Designing a minibinder against a RelE/ParE family toxin

The target is a RelE/ParE family toxin from a type II toxin-antitoxin system of the bacterial FCB group. The site spans a strand near the start of its chain, the flanking loops, and nearby helix and loop surfaces, including the chain's far end.

Target sequence: MSENDKPLVWIQGEVKTPPFSEDARLKAGFLLRRLQKGDMVEMPDSRPMPAVGNKCHELRINGKNKTWRIIYFIDDDAIVILEVFAKKTQKTPMKVIDVCKKRLSHYKQ

Starting binder, 66 residues: DLYGGMSEEDTEAMNRLIRLVIDAKENGDKARAQQTLEVAKKRAKAAGTVEHKAFLRVIENLVHRQ

The two are predicted to dock like this:
Amino acid sequence: MSENDKPLVWIQGEVKTPPFSEDARLKAGFLLRRLQKGDMVEMPDSRPMPAVGNKCHELRINGKNKTWRIIYFIDDDAIVILEVFAKKTQKTPMKVIDVCKKRLSHYKQ
Amino acid sequence: DLYGGMSEEDTEAMNRLIRLVIDAKENGDKARAQQTLEVAKKRAKAAGTVEHKAFLRVIENLVHRQ
């Protein structure tokens, strides 16, 4: 990690590494490292999430058996991970959006 | 790596300090926010890694924001 790379801030408390399968973990790690270096991640791997807030996005992590989503905020000095969930529907659930909005508000205060 | 090159333990420790700053600010406790920053400085100095320094910058910015 170079001195100018943004740290990954896991805002969801002290709890554990997300329960990714090995292949999903490798894919998530690759995409998150690009974000840390300041690279943009474009469709289809990432999409804007304005319902959460400005500079908020959703990564798509296609694992062998599950699709995972990572909702993140691009801050000036960090990549802030707001939520990680396994996708069960086409839409991001409103409960997830509400949790992310709350976490973002607390982080920005 | 999901932790950006830091161990899970070190990542959780630095993120806990971030959460403590956020909580201190929410309660208007500037002294507690500053004390938490000093803990973060000591930990980053002891570790000496670029990853810890990057987390320290985040914590500094959170404490000094507004």

At the outset, the binder's opening loop lies against target Trp10, Thr17 and Phe20. Its first helix reaches from target Val9 and Trp10 to His106, Tyr107 and Gln109, while its third helix covers target Pro7 and Asp77. Every effect described here comes from comparing modelled complexes, so structures and outcomes are computed rather than measured. Each candidate makes a replacement in the working design, the best binder so far, and is judged against it.

1. What does Y3N, a swap of tyrosine for asparagine, do in the binder's opening loop? Predicted binding stays about the same. Tyr3 rests against target Thr17 and hydrogen bonds to it, whereas the shorter Asn3 finds no lasting partner. Binder Leu2 also loses its backbone hydrogen bond to target Trp10. These contacts appear dispensable here, and the working design is unchanged.

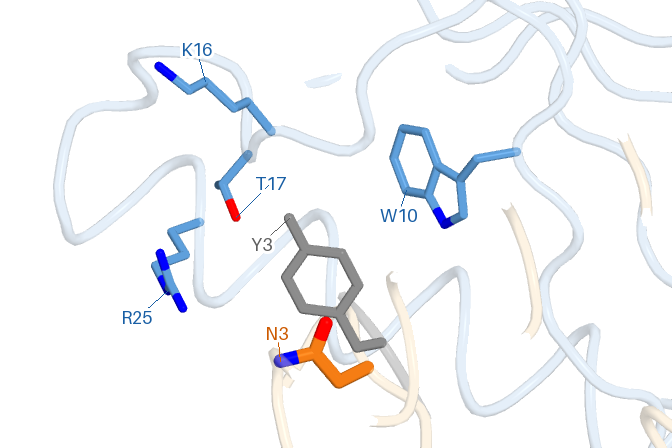
Y3N, with the old side chain in gray, the new one in orange, and target Trp10, Lys16, Thr17 and Arg25 in blue. Throughout, dashed lines are the polar contacts of just the one model drawn; the text counts only contacts that most of the models share.

2. How does the third helix respond to the larger ring of V50Y? The calculation has no clear preference, so valine stays. Val50 touches target Met1, while Tyr50 lies against target Ser2 and Glu3, and binder Arg57 loses its hydrogen bond to the Glu3 backbone. This looks like an even trade along the target's first few residues.

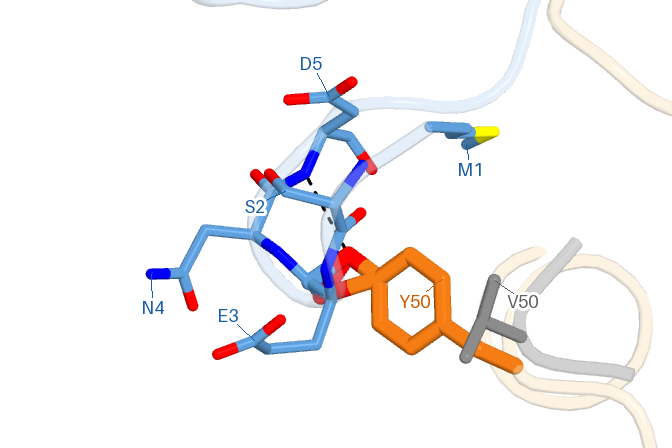
V50Y beside the target stretch from Met1 to Asp5.

3. What happens when F55A removes a ring from that helix? The candidate is predicted to bind more weakly and is set aside. Phe55 covers target Pro7 and Val9, but alanine only grazes Pro7. Binder Val58 picks up target Val9 while leaving Asp77. A methyl group is probably too small to cover this nonpolar patch.

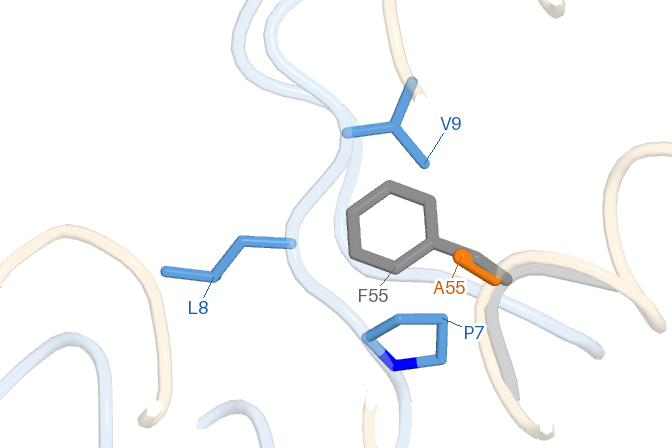
F55A with target Pro7, Leu8 and Val9.

4. Does it matter if R16M takes a positive charge off the first helix? The candidate performs about equally in silico and is not carried forward. Neither arginine nor methionine holds a contact with the target, which may explain the tolerance. Binder Arg57 loses its bond to the backbone of target Glu3 at no evident cost.

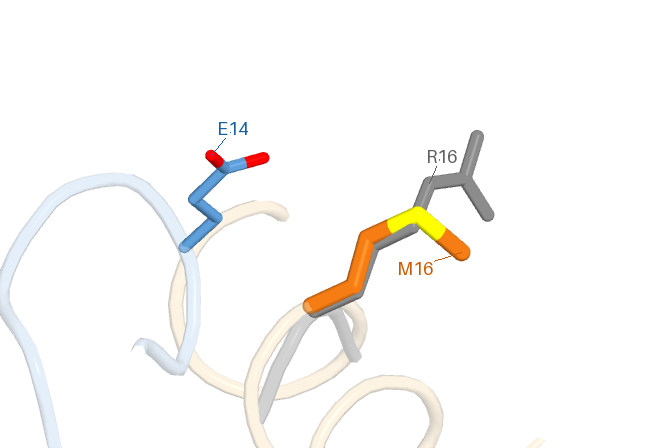
R16M with target Glu14.

5. What follows from E26V, which makes a position late in the first helix nonpolar? It outperforms the working design in silico and takes its place. Glu26 only brushes target His106 and Gln109, whereas Val26 settles against His106. A compact hydrophobic group plausibly suits that ring better than a flexible carboxylate that prefers water. The gain comes even though binder Ile22 loses its backbone bond to target Gln109 and binder Glu12 comes close to the similarly charged target Glu14.

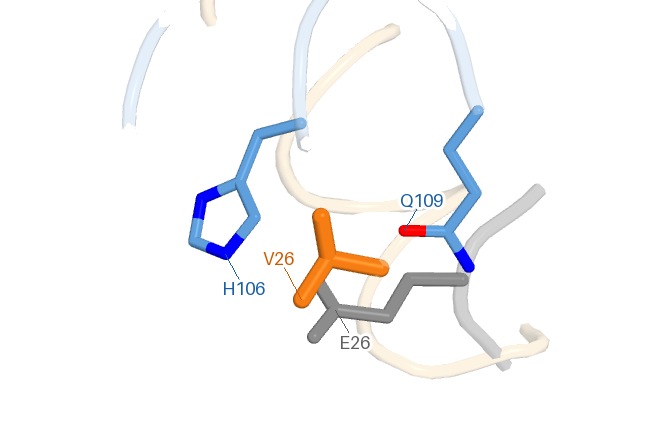
E26V with target His106 and Gln109.

6. How does E12F fare, with an aromatic ring replacing an acid early in the first helix? It is a comparable predicted binder, and Glu12 remains. Glutamate sits against target Glu14 and hydrogen bonds to the backbone of Val15, while phenylalanine lies along target Val15, Lys16 and Thr17. Binder Asp1 also gains a salt bridge with target Arg25. The lost hydrogen bond may offset the new contacts and the relief of charge repulsion.

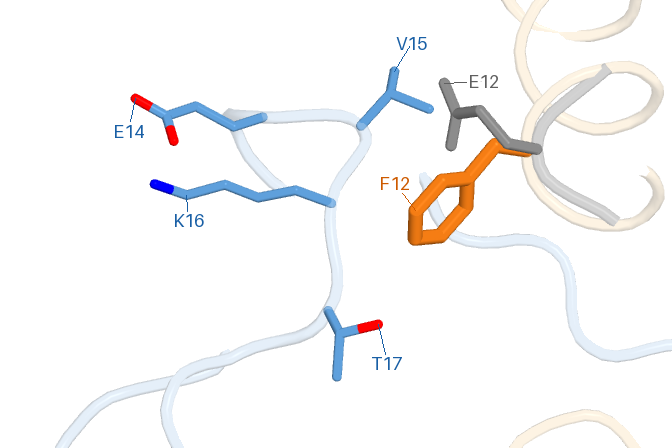
E12F alongside target Glu14, Val15, Lys16 and Thr17.

7. What comes of R19N, a shorter, neutral side chain in the middle of the first helix? The prediction hardly moves, so arginine is retained. Arg19 hydrogen bonds to the target backbone at Trp10 and Gly13 and leans on Ile11 and Gly13. Asn19 bonds to that backbone at Trp10 and Gln12. Hydrogen bonding may therefore matter more here than length or charge.

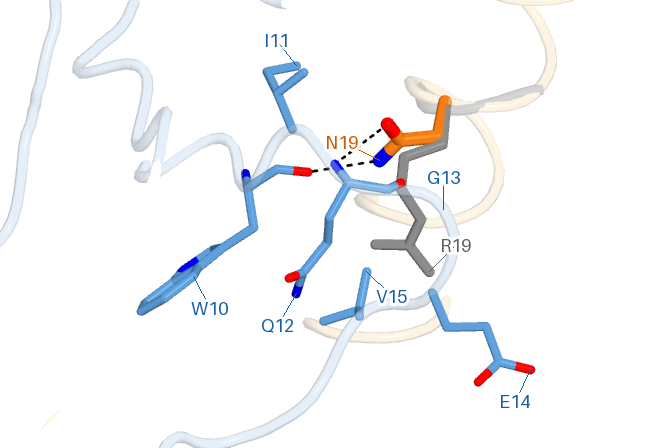
R19N with the target segment from Trp10 to Val15.

8. What is the effect of T11A, which trims a threonine in the first helix? The candidate is predicted to bind more tightly and becomes the working design, now carrying T11A/E26V. Thr11 touches target Val15, but Ala11 has no persistent contact, so its own packing cannot explain the gain. Binder Glu12 now lies against target Val15 and away from the charge of Glu14, and binder Tyr3 gains a hydrogen bond to target Thr17. Alanine, small and well suited to helices, may let its neighbors settle more comfortably.

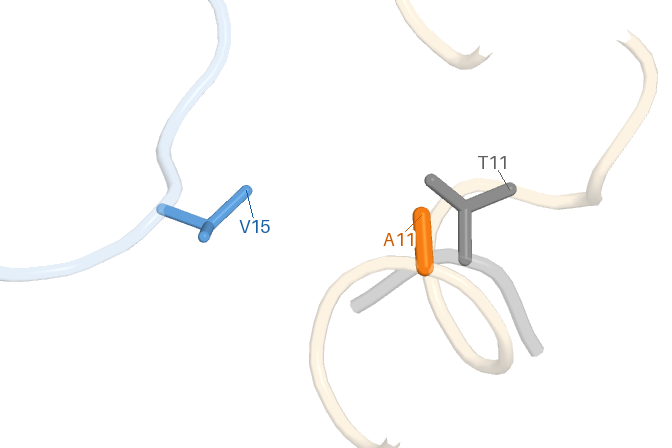
T11A with target Val15.

9. What does R65S do in the loop at the binder's tail? It yields a far poorer predicted binder and is dropped. Arg65 hydrogen bonds to the backbone of target Tyr107 and Lys108 and rests along Lys108, while serine scarcely reaches target Gln109. The backbone bonds from binder Leu2 to target Trp10 and from binder Lys25 to target Gln109 also disappear. Arginine's length and charge likely suit the exposed carbonyls at the end of the target helix.

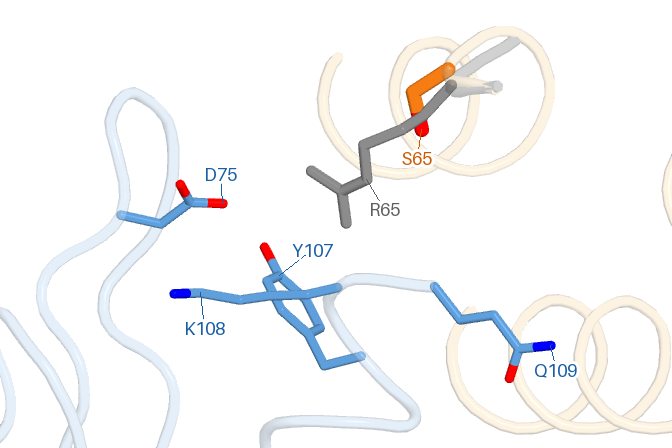
R65S with target Asp75, Tyr107, Lys108 and Gln109.

10. How does K25N, near the end of the first helix, compare? The calculation disfavors it, and lysine stays. Lys25 hydrogen bonds with target Gln109 through both its backbone and its side chain, but Asn25 makes only glancing contact. A new salt bridge between binder Arg65 and target Asp75 does not make up the difference. Asparagine may be too short to hold the target's last residue.

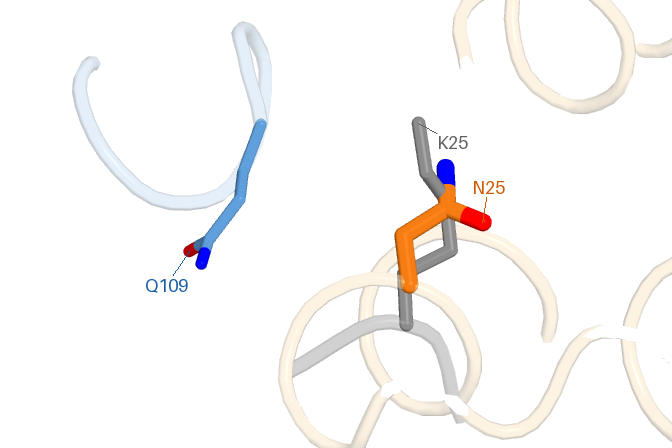
K25N with target Gln109.

11. What if E51Y puts a tyrosine in the third helix? This candidate underperforms in silico and is not kept. Glu51 touches only target Met1, while Tyr51 also meets target Pro7 and hydrogen bonds to Gln36 and the Leu8 backbone. These added contacts do not explain the decline. Binder Leu2 shifts from target Trp10, Phe20 and Arg25 toward Leu8, Gly29 and Leu32, so the ring may disturb the wider fit.

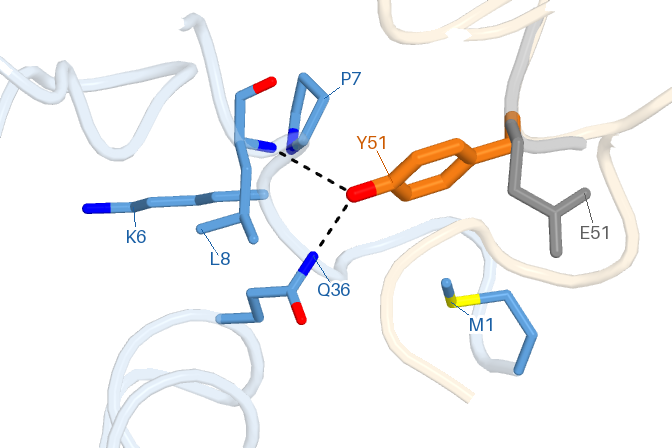
E51Y among target Met1, Pro7, Leu8 and Gln36.

12. How does a nonpolar side chain serve at binder position 25, as in K25L? Predicted binding is weaker, leaving the working design as it is. Leucine has no side-chain donor and only skims target Gln109, losing the hydrogen bonds that lysine makes there. Binder Leu2 again moves toward target Leu8, Gly29 and Leu32. Hydrophobic bulk seems no substitute for lysine's amino group.

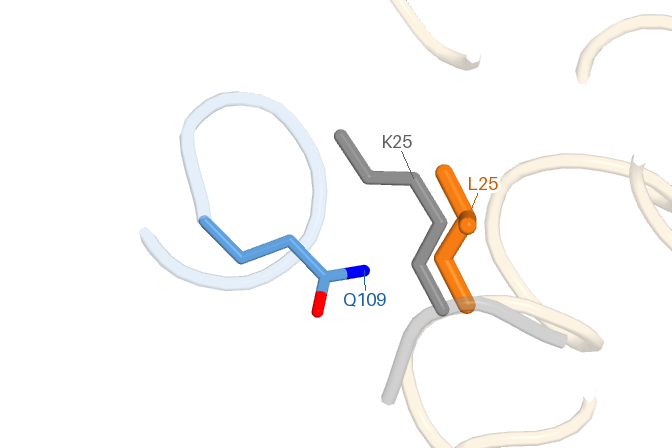
K25L with target Gln109.

13. What about K25Q, which is polar and longer than asparagine? It is disfavored by the calculation, so Lys25 remains. Glutamine can donate hydrogen bonds, yet it hardly meets target Gln109. A new bond from binder Tyr3 to target Trp10 does not compensate. Polarity alone appears insufficient, which points to lysine's reach, its charge, or both.

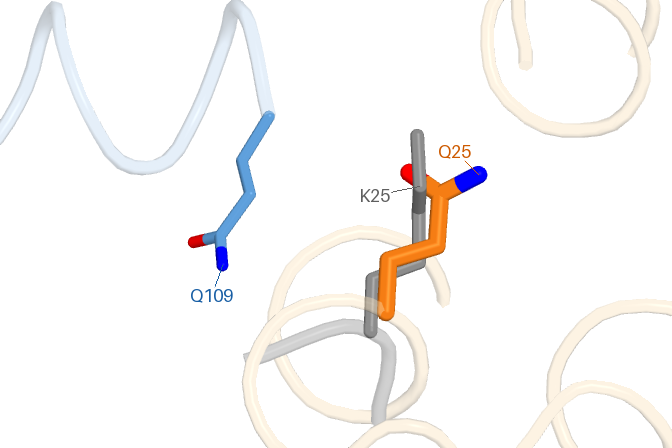
K25Q with target Gln109.

14. Where does Y3D lead, with an acid in the opening loop? The candidate is roughly level in silico, and tyrosine stays. Asp3 gives up the hydrogen bonds of Tyr3 to target Thr17 and has just a faint contact with target Met1. Meanwhile binder Asn15 gains a bond to the backbone of target Leu8, and binder Ile22 meets target Ile11. As with asparagine, the tyrosine's contacts seem replaceable.

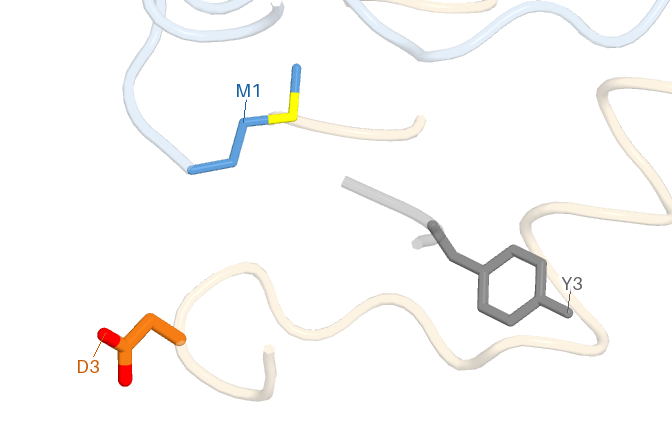
Y3D with target Met1, the old binder laid onto the new pose.

15. What changes when D1Q neutralizes the binder's first side chain? Predicted binding is much the same, and the replacement is not adopted. Asp1 grazes target Leu8 and Gly29, and Gln1 is just as loosely placed by target Arg33. Binder Leu2 makes the same shift seen with E51Y and K25L, suggesting that this movement alone does not account for their results.

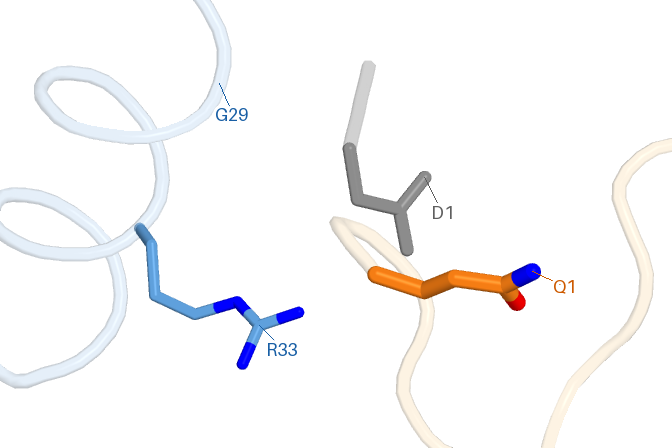
D1Q with target Gly29 and Arg33.

16. How does the small hydroxyl of K25S do in the first helix? The result is a poorer predicted binder, which is passed over. Ser25 keeps none of lysine's hydrogen bonding with target Gln109, and binder Arg65 loses its bond to the backbone of target Lys108. Like asparagine, leucine and glutamine, serine is shorter than lysine and uncharged, which may be their shared weakness.

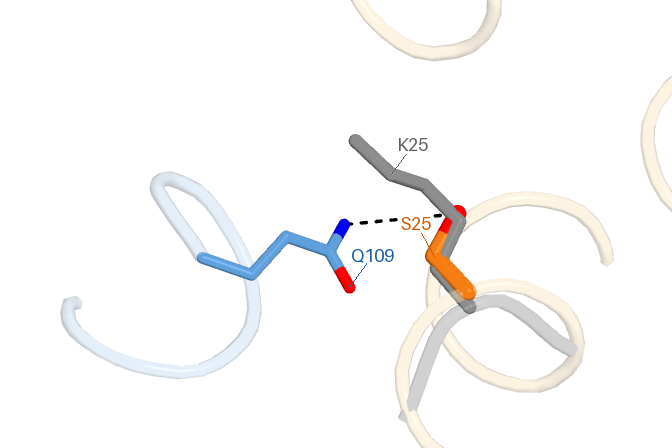
K25S with target Gln109.

17. What does an aromatic side chain bring to the binder's tail in R65Y? The candidate underperforms in silico by a wide margin, so arginine stays. Tyr65 has no stable hold on the target, and the bonds to the backbone of target Tyr107 and Lys108 vanish. As with serine, binder Leu2 and Lys25 lose their backbone bonds too. Size alone apparently cannot replace arginine's charged hydrogen-bonding group.

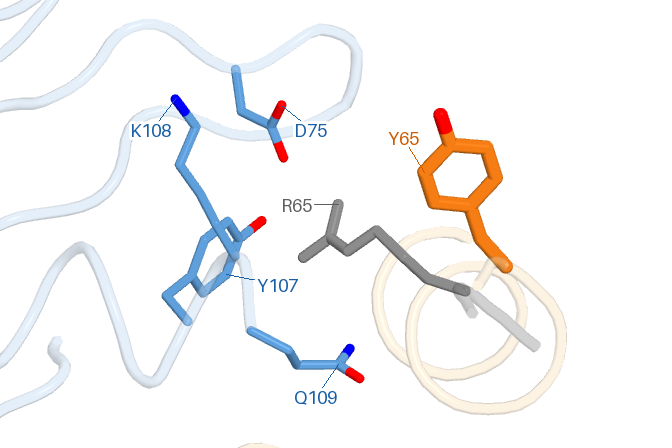
R65Y with target Asp75, Tyr107, Lys108 and Gln109.

18. Does side-chain branching matter in the opening loop, where L2I alters it? The calculation rates the two about equally, and leucine is kept. Both residues make a backbone hydrogen bond to target Trp10 and touch Arg25. Isoleucine exchanges target Phe20 for packing against Trp10, Ala28 and Leu32, so this largely nonpolar surface seems to accept either shape.

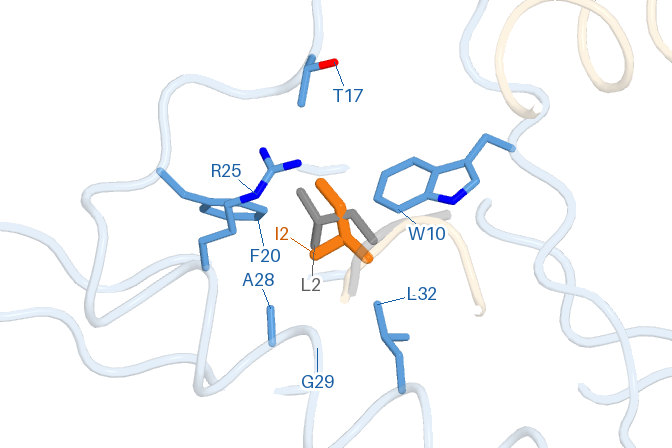
L2I among target Trp10, Phe20, Arg25, Ala28 and Leu32.

The best design overall carries T11A/E26V. It is a far better predicted binder than the starting sequence, and its interface is modelled with confidence.

Final binder: DLYGGMSEEDAEAMNRLIRLVIDAKVNGDKARAQQTLEVAKKRAKAAGTVEHKAFLRVIENLVHRQ

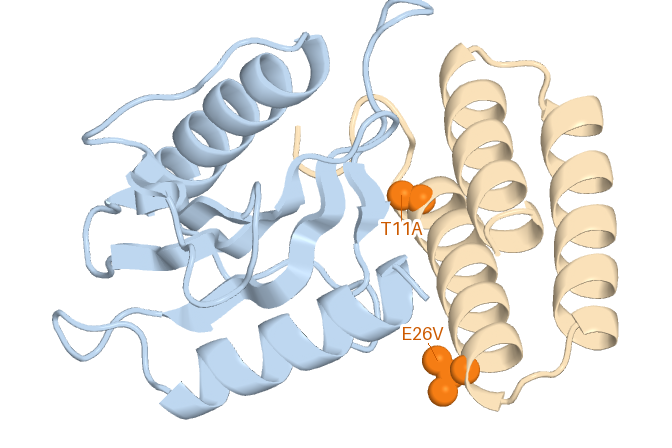
The whole final complex, with the target in pale blue, the binder in pale orange and the T11A/E26V side chains as orange spheres.

The predictions favor a binder that holds the end of the target's last helix with long, positively charged side chains. Binder Arg65, bonded to the backbone of target Tyr107 and Lys108, is the most sensitive position tested, and binder Lys25 at target Gln109 is preferred to every alternative tried. Because the target sequence may be one domain of a longer protein, this chain end could look different in its full context.

The predictions also favor a large nonpolar side chain at binder position 55, over target Pro7, a compact hydrophobic one at position 26, against target His106, and a small alanine at position 11. Binder Asn15 and Arg19 supply hydrogen bonds to the backbone around target Trp10, although position 15 is untested and asparagine serves about as well at 19. Binder positions 1, 2, 3, 12, 16 and 50 tolerate the replacements tried. The changes to avoid, by these calculations, are shorter or uncharged residues at binder positions 25 and 65, alanine at 55, and tyrosine at 51, despite the extra contacts it makes.